The target was a MucR family transcriptional regulator, and the binder was a 71-residue minibinder with three helices.

Target sequence: MSEYESSDLLDMTAEIVSSYVSNNQVEADALPQLITNIYETVSGLSKGPEPVADAQEPAVSIAKSITPDFLICLEDGRKLKMLKRYLRSKFDMTPEEYRAKWGLPSDYPMVAPNYAKLRSKHAKQIGLGKKAPPAPRKKTK

Starting binder sequence: SYEMMARIIIAVREAFTKLAENPEEAIRAFRKIYLGIVKNASPDEKRRARKLFDEQVEEMRRVFAERRAKQ

Predicted starting complex, target first:
């Protein structure tokens, strides 16, 4: 992603607006807002989102976002056990993009710690128990 | 018409005065749009619009000079 300087953004805005007024009838009263909207759109493409620190309380949110039993998604505060699928499903975002967005370390978990450990332990317990036919798994009540 | 062009020229000058950080980039952007505005204008309209453009450029310079004095 290339970074554009302020003068580049103004030049791009000016070229778009110049072409527009050359080929279209333009209301003078609407033009200031149009110019501003174009500038902001182009600026958003080059600078990315606003400084992330102000809206997202990264120090506190990050520290609290990892619990043994669930993760809290920094995007919406949702409690989840498996963040990767949620990010893809709701935000079309990869774990790498999420970590980069919030300034998270590369080892920031995508699965709640106890959930990941529990799944591994249960799988090994089942495998270790090579016993006669397993008891029925149906637990009533 | 010239009155429509004049209003557009002034609106553009005001917008780029707010967006730009220095007068040189503001004037450059403003000039690009001015040329687009007058591209299909009659010779008389171009002459009148040029006079207005020069006045608006001086106004931009004045605004930026005032802005620098306050910093």
């Amino acid at each position: 992603m290339s970074e554009y300087e302020s003068s580049d953004l103004l030049d791009m805005t000016a070229e778009i607006v110049s072409s527009y007024v050359s080929n279209n009838q333009v209301e003078a009263d609407a033009l200031p807002q149009l110019i501003t909207n174009i500038y902001e759109t182009v600026s958003g493409l080059s600078k990315g989102p606003e400084p992330v620190a102000d809206a997202q309380e990264p120090a506190v949110s990050i520290a609290k976002s990892i619990t043994p039993d669930f993760l809290i998604c920094l995007e919406d505060g949702r409690k989840l056990k498996m963040l990767k699928r949620y990010l893809r499903s709701k935000f079309d975002m990869t774990p790498e993009e999420y970590r980069a967005k919030w300034g998270l370390p590369s080892d920031y978990p995508m699965v709640a710690p106890n959930y990941a450990k529990l799944r591994s332990k249960h799988a090994k317990q089942i495998g270790l128990g090579k016993k006669a036919p397993p008891a029925p798994r149906k637990k009533t009540k | 018409s010239y009155e429509m062009m004049a209003r557009i020229i002034i609106a553009v000058r005001e917008a780029f005065t707010k967006l730009a950080e220095n007068p040189e980039e503001a004037i450059r952007a403003f000039r690009k749009i001015y040329l687009g505005i007058v591209k299909n204008a009659s010779p008389d309209e171009k002459r009148r619009a040029r006079k207005l453009f020069d006045e608006q450029v001086e106004e931009m310079r004045r605004v930026f000079a005032e802005r620098r004095a306050k910093q």

The site on the target was mostly helical. Leu10, Ala14, Val17, Val21, Leu31, Pro32, Ile35 and Tyr39 formed a nonpolar surface, bordered by Ser7, Asp11, Glu15, Ser18, Ser22 and a loop containing Val26. The starting binder covered it with its first and second helices.

All structures and outcomes were computed, and none was confirmed by experiment. Each mutant was compared with its parent, the best design up to that point, and its mutations were carried forward only where stated.

## Position 11

Mutating binder Ala11 to Leu was disfavored by the calculation. In the parent, this first-helix alanine lay against target Pro32, whereas the mutant could not be placed reliably on the target. The close approach to the proline ring may have left too little room for leucine.

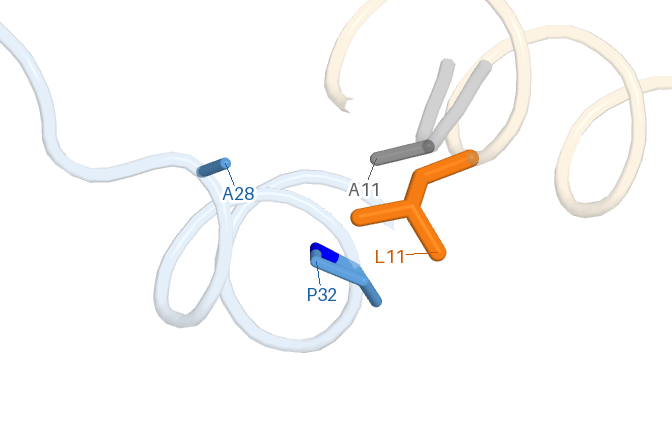
Binder Ala11 to Leu beside target Ala28 and Pro32, with the old side chain in gray, the new one in orange and target residues in blue. Each close-up shows one of several predicted models, with close polar atoms joined by dashes; some don't hold up in repeat predictions, and the text doesn't count them.

## Positions 19, 25 and 32

Combining Leu19 to Asp, Glu25 to Gln and Lys32 to His gave a poorer predicted binder. Binder Leu19 had rested on target Leu10 and Tyr39, Glu25 had met target Ser7 and Leu10, and Lys32 had formed salt bridges with target Asp11 and Glu15. No dependable complex was obtained. Placing a charged aspartate against nonpolar side chains was a plausible cause, although the mutations were not separated.

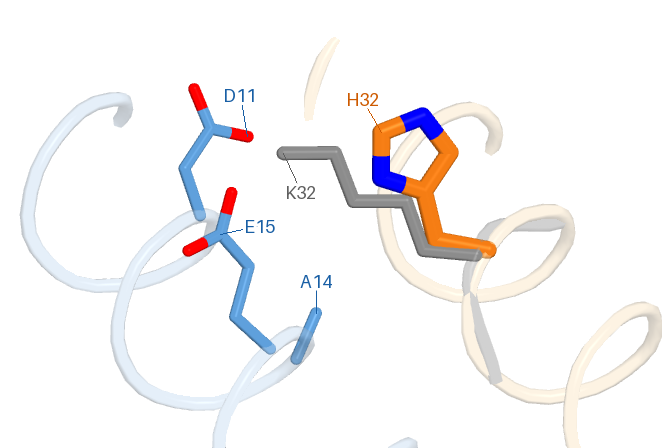
Binder Lys32 to His near target Asp11, Ala14 and Glu15, with the mutant overlaid on the parent's pose.

## Position 20

The Ala20 to Leu mutation was expected to hurt binding. This alanine sat in a binder loop and only grazed target Leu10. The mutant's placement was uncertain, and so slight an original contact did not explain the result.

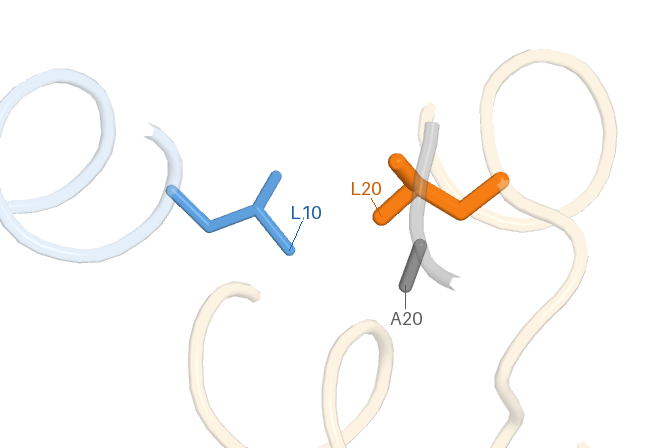
Binder Ala20 to Leu beside target Leu10.

## Positions 8, 19 and 37

A mutant carrying Ile8 to Asn, Leu19 to Trp and Ile37 to Val was predicted to bind about as well as the parent. Binder Asn8 stayed against target Leu31 and added hydrogen bonds to the backbone of target Val26 and Ala28. Binder Trp19 kept target Tyr39 but exchanged Leu10 for Ile35 and Thr36, while binder Val37 still met target Val21.

Elsewhere, binder Gly36 gained a backbone hydrogen bond to target Ser18, but binder Ala15 and Phe16 lost some packing. These gains and losses may have cancelled.

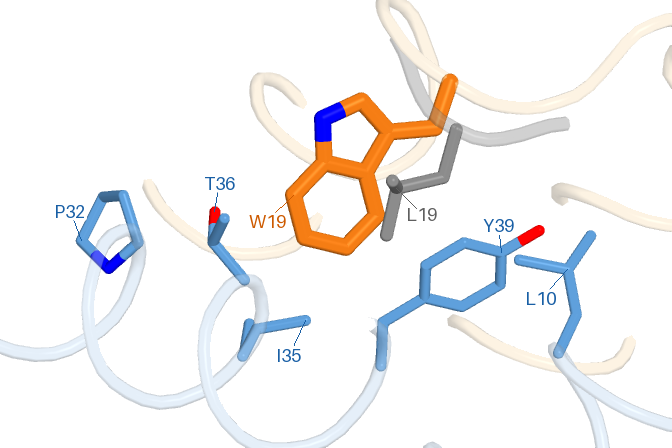
Binder Leu19 to Trp among target Leu10, Pro32, Ile35, Thr36 and Tyr39.

## Position 15

Mutating Ala15 to Thr was favored by the calculation, and this mutant became the parent. The first-helix alanine had touched target Ile35, and threonine reached target Pro32 as well. Binder Ile8 also gained contact with target Val26. A small increase in volume probably filled spare room between the helices.

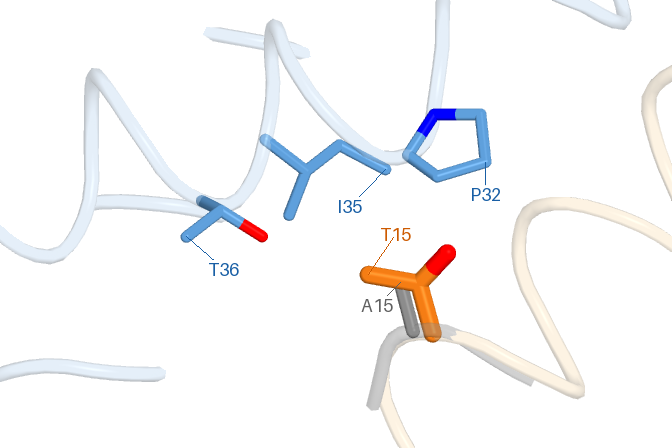
Binder Ala15 to Thr beside target Pro32, Ile35 and Thr36.

## Position 12

The Val12 to Met mutant was predicted to bind far worse. Valine had pointed from the first helix onto target Leu31, and with methionine the model found no convincing bound arrangement. The space on this nonpolar surface appeared to suit a compact side chain better than a long, flexible one.

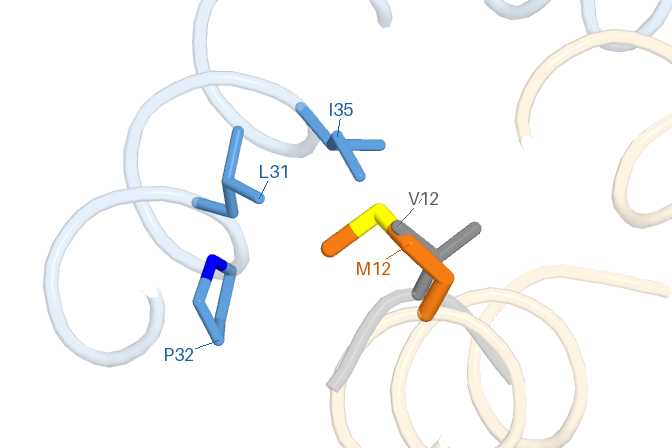
Binder Val12 to Met beside target Leu31, Pro32 and Ile35.

## Position 15

Changing Thr15 to Met produced a much poorer predicted binder. Threonine had fitted against target Pro32 and Ile35, but the mutant had no well-defined position on the target. Taken with the alanine comparison, this suggested a shallow space that accepted only modest growth.

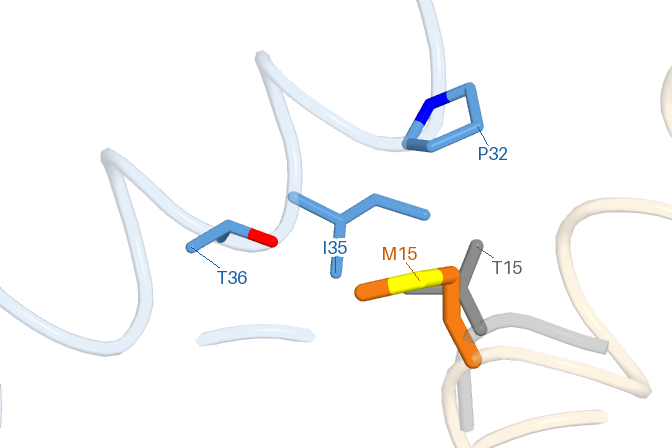
Binder Thr15 to Met beside target Pro32, Ile35 and Thr36.

## Position 8

The Ile8 to Gln mutation was expected to help and was carried forward. Isoleucine, early in the first helix, had leaned on target Val26, Ala28 and Leu31. Glutamine preserved the packing with Ala28 and Leu31 and formed a hydrogen bond to the Val26 backbone. Its methylene groups and terminal amide probably suited this junction of nonpolar surface and exposed loop, where asparagine had also formed hydrogen bonds in a mutant that was neutral overall.

Binder Val12 and Ile33 gained contact with target Ile35, and binder Ala29 with target Leu10. A salt bridge between binder Arg7 and target Asp29 was lost.

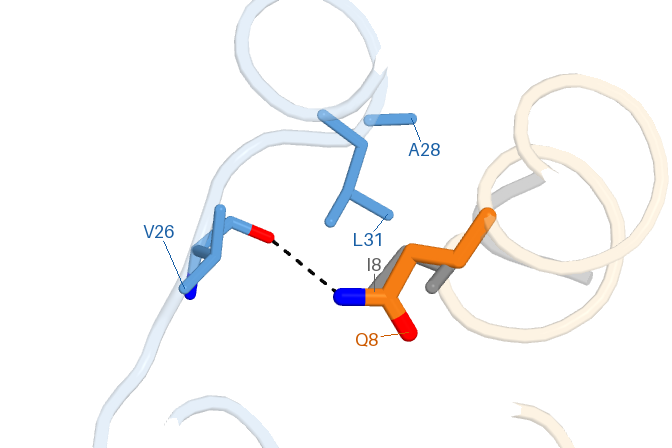
Binder Ile8 to Gln beside target Val26, Ala28 and Leu31.

## Position 63

Mutating Val63 to Ile left predicted binding essentially unchanged. Neither side chain at this third-helix position made lasting contact with the target, consistent with the lack of effect.

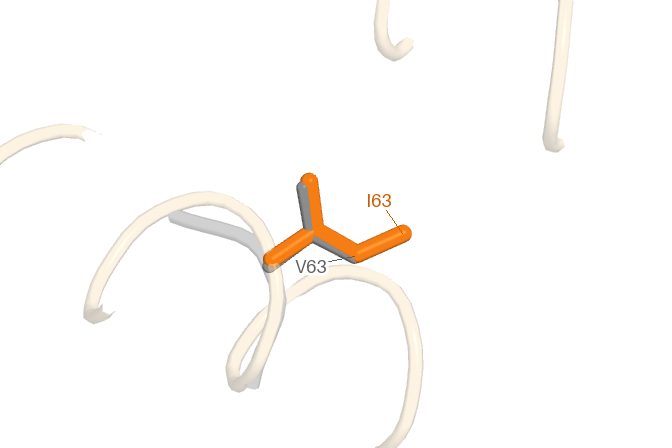
Binder Val63 to Ile, with no target residue near enough to be drawn.

## Position 21

The calculation was indifferent to Glu21 to Gln. This binder loop residue only brushed target Ser6 in either form, so its charge seemed to matter little in this parent. Binder Ala29 lost contact with target Leu10 at no evident cost.

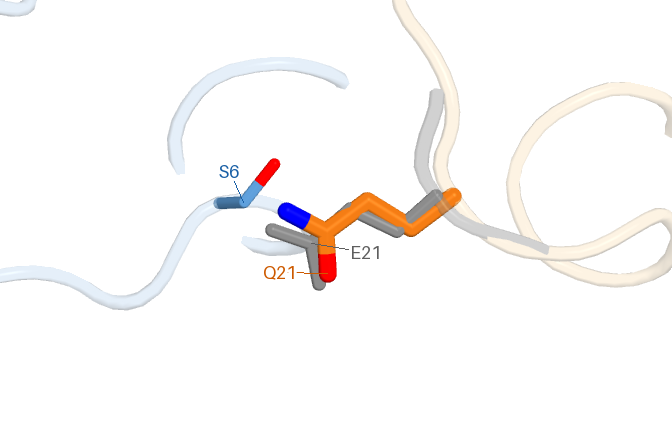
Binder Glu21 to Gln beside target Ser6.

## Position 32

The Lys32 to His mutant was about as likely to bind as the parent, by the model. Histidine in the second helix gave up the salt bridges to target Asp11 and Glu15, but retained the packing on target Ala14 and the backbone hydrogen bond to target Ser18. Binder Ala29 and Ile33 also lost some packing. The salt bridges thus appeared dispensable, perhaps because water competes for exposed charges. This also pointed toward position 19 or 25 as the source of the earlier triple mutant's decline.

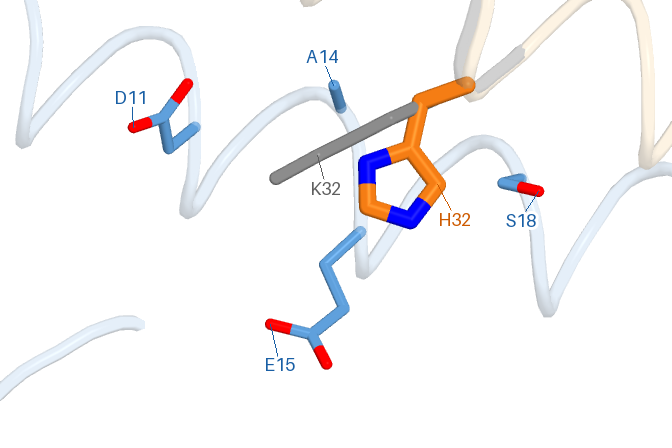
Binder Lys32 to His beside target Asp11, Ala14, Glu15 and Ser18.

## Positions 4, 12 and 20

Together, Met4 to Val, Val12 to Asn and Ala20 to Leu were strongly disfavored by the calculation. Binder Met4 and Ala20 had been at the fringe of the interface, whereas Val12 had pressed against target Ile35. The mutant yielded no reliable complex. Burying an amide at position 12 may have been costly, but Ala20 to Leu had already been disfavored alone in an earlier parent.

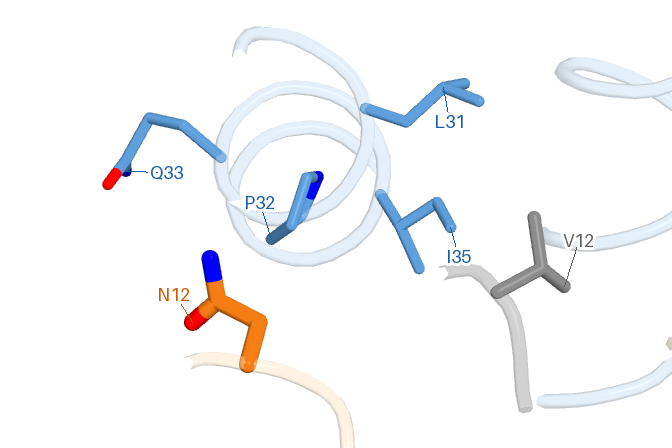
Binder Val12 to Asn near target Leu31, Pro32, Gln33 and Ile35, with the mutant overlaid on the parent's pose.

## Positions 16, 33 and 40

The mutant with Phe16 to Tyr, Ile33 to Tyr and Asn40 to Ser was predicted to bind worse. Binder Tyr16 maintained packing against target Leu10, Ala14 and Ile35 and added hydrogen bonds to the target backbone. Binder Tyr33 kept target Val17 and Ser18 but lost Ala14 and Ile35, and binder Ser40 lacked the asparagine's hydrogen bond to the backbone of target Ser22.

Nearby contacts also shifted, including loss of the bond from the binder Lys32 backbone to target Ser18. Larger, more polar side chains may have disturbed the central fit, though no single mutation could be blamed.

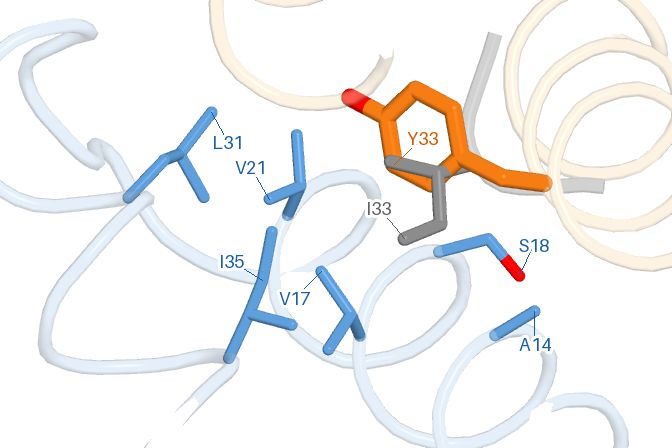
Binder Ile33 to Tyr among target Ala14, Val17, Ser18, Val21, Leu31 and Ile35.

## Positions 8, 16 and 33

With Gln8 to Phe, Phe16 to Glu and Ile33 to Arg, the design was far less likely to bind, by the model. Binder Gln8 had bonded to the backbone of target Val26, while binder Phe16 and Ile33 had covered the surface around target Ala14 and Ile35. No trustworthy placement emerged. Charges in the nonpolar center and removal of the amide at position 8 could each have contributed.

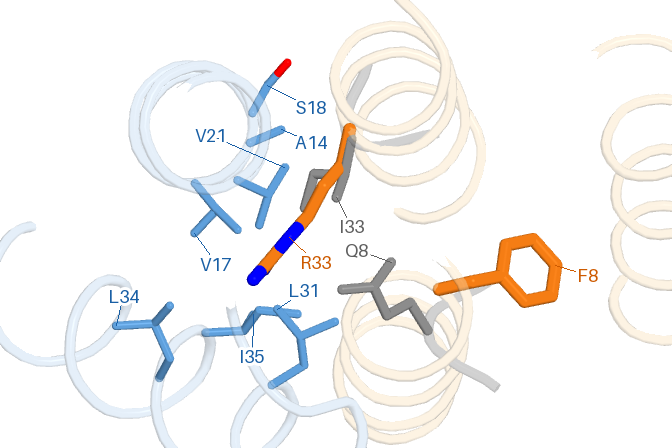
Binder Ile33 to Arg and Gln8 to Phe near target Ala14, Val17, Val21, Leu31 and Ile35, with the mutant overlaid on the parent's pose.

## Positions 32, 63 and 70

Combining Lys32 to Thr, Val63 to Ile and Lys70 to Ala gave a better predicted binder, which became the parent. Binder Thr32 lacked the lysine's salt bridges but lay against target Ala14 and Glu15 and kept the backbone hydrogen bond to target Ser18. The backbone of binder Gly36 also bonded to that serine, while binder Ala29 and Ile33 lost some packing.

Positions 63 and 70, in the third helix, had no persistent target contact before or after. A closer fit at position 32 was therefore plausible, especially as Val63 to Ile had been neutral alone, but the source of the gain was not isolated.

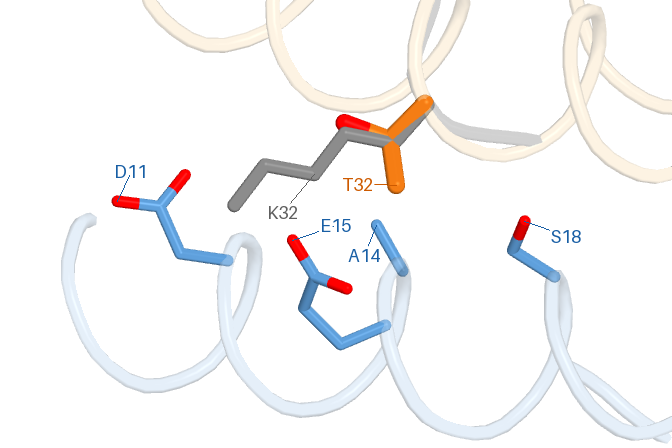
Binder Lys32 to Thr beside target Asp11, Ala14, Glu15 and Ser18.

## Position 19

The Leu19 to Ile mutation was expected neither to help nor to hurt. Both isomers, at the end of the first helix, contacted target Leu10 and Tyr39, although binder Phe16 lost target Ala14 in the mutant. This edge of the site seemed tolerant of different hydrophobic shapes.

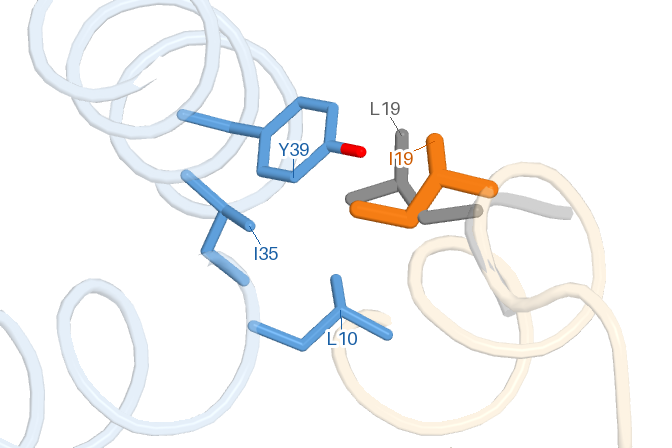
Binder Leu19 to Ile beside target Leu10, Ile35 and Tyr39.

## Positions 15, 28 and 36

A mutant bearing Thr15 to Ile, Arg28 to Asn and Gly36 to Trp was predicted to bind much worse. Binder Thr15 had touched target Ile35, Arg28 had formed a hydrogen bond with target Ser7 and a salt bridge with target Asp11, and the Gly36 backbone had bonded to target Ser18. The model could not settle on a complex. Tryptophan may have obstructed the close approach that glycine allowed, though the other mutations could also have contributed.

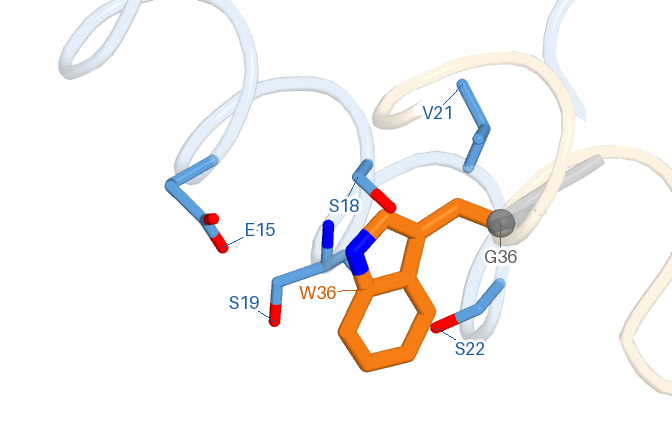
Binder Gly36 to Trp near target Glu15, Ser18, Ser19, Val21 and Ser22, with the mutant overlaid on the parent's pose.

## Position 25

Mutating Glu25 to Asp was favored by the calculation, and the mutation was kept. The shorter second-helix side chain stayed against target Ser7 but no longer reached target Leu10. Elsewhere, binder Glu21 gained a salt bridge with target Lys90, the backbone of binder Ile63 bonded to target Ser89, and binder Arg67 met target Tyr86. The benefit probably came from engaging this additional region, although the local contacts did not explain how the mutation brought that about.

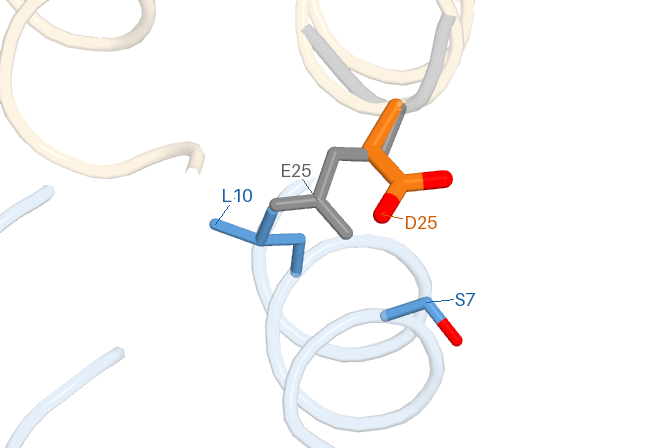
Binder Glu25 to Asp near target Ser7 and Leu10, with the parent overlaid on the mutant's pose.

## Resulting design and site preferences

The Glu25 to Asp mutant was the best design overall and a far better predicted binder than the start. It carried Ile8 to Gln, Ala15 to Thr, Glu25 to Asp, Lys32 to Thr, Val63 to Ile and Lys70 to Ala.

Final binder sequence: SYEMMARQIIAVRETFTKLAENPEDAIRAFRTIYLGIVKNASPDEKRRARKLFDEQVEEMRRIFAERRAAQ

Its interface was modelled with confidence. The first and second helices covered the original site, with binder Arg7 again paired with target Asp29. The third helix extended the interface: binder Arg67 lay against target Tyr86, Ser89 and the like-charged Lys90, and binder Ala70 formed backbone hydrogen bonds with target Lys81 and Met82.

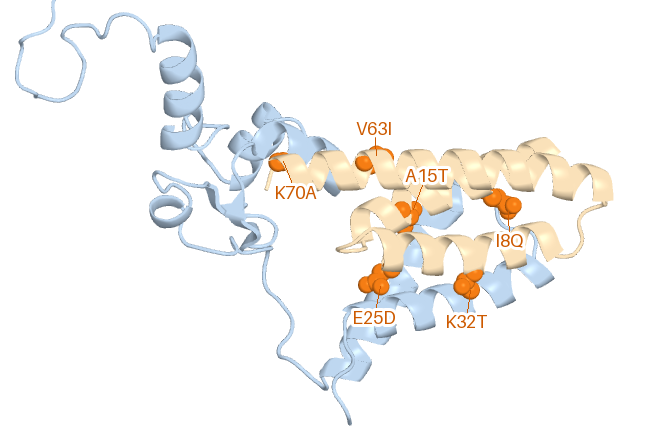
The whole final complex, with the target in pale blue, the binder in pale orange and side chains that differ from the start as orange spheres.

Overall, the predictions favored a closely fitted nonpolar center, with binder Val12, Phe16 and Ile33 covering target Leu10, Ala14, Val17 and Ile35, and leucine or isoleucine at position 19. Near target Pro32, they preferred small side chains, alanine at 11 and threonine at 15. At the rim, they favored glutamine at 8 to reach the target backbone and aspartate at 25, which was accompanied by third-helix contacts. Position 32 did not need a positive charge, and threonine there was part of a favored combination.

The predictions argued against leucine at binder positions 11 and 20 and, more strongly, methionine at 12 and 15. On the weaker evidence of combined mutations, they also discouraged bulk at 36 and charged or more polar side chains at 12, 16, 19 and 33.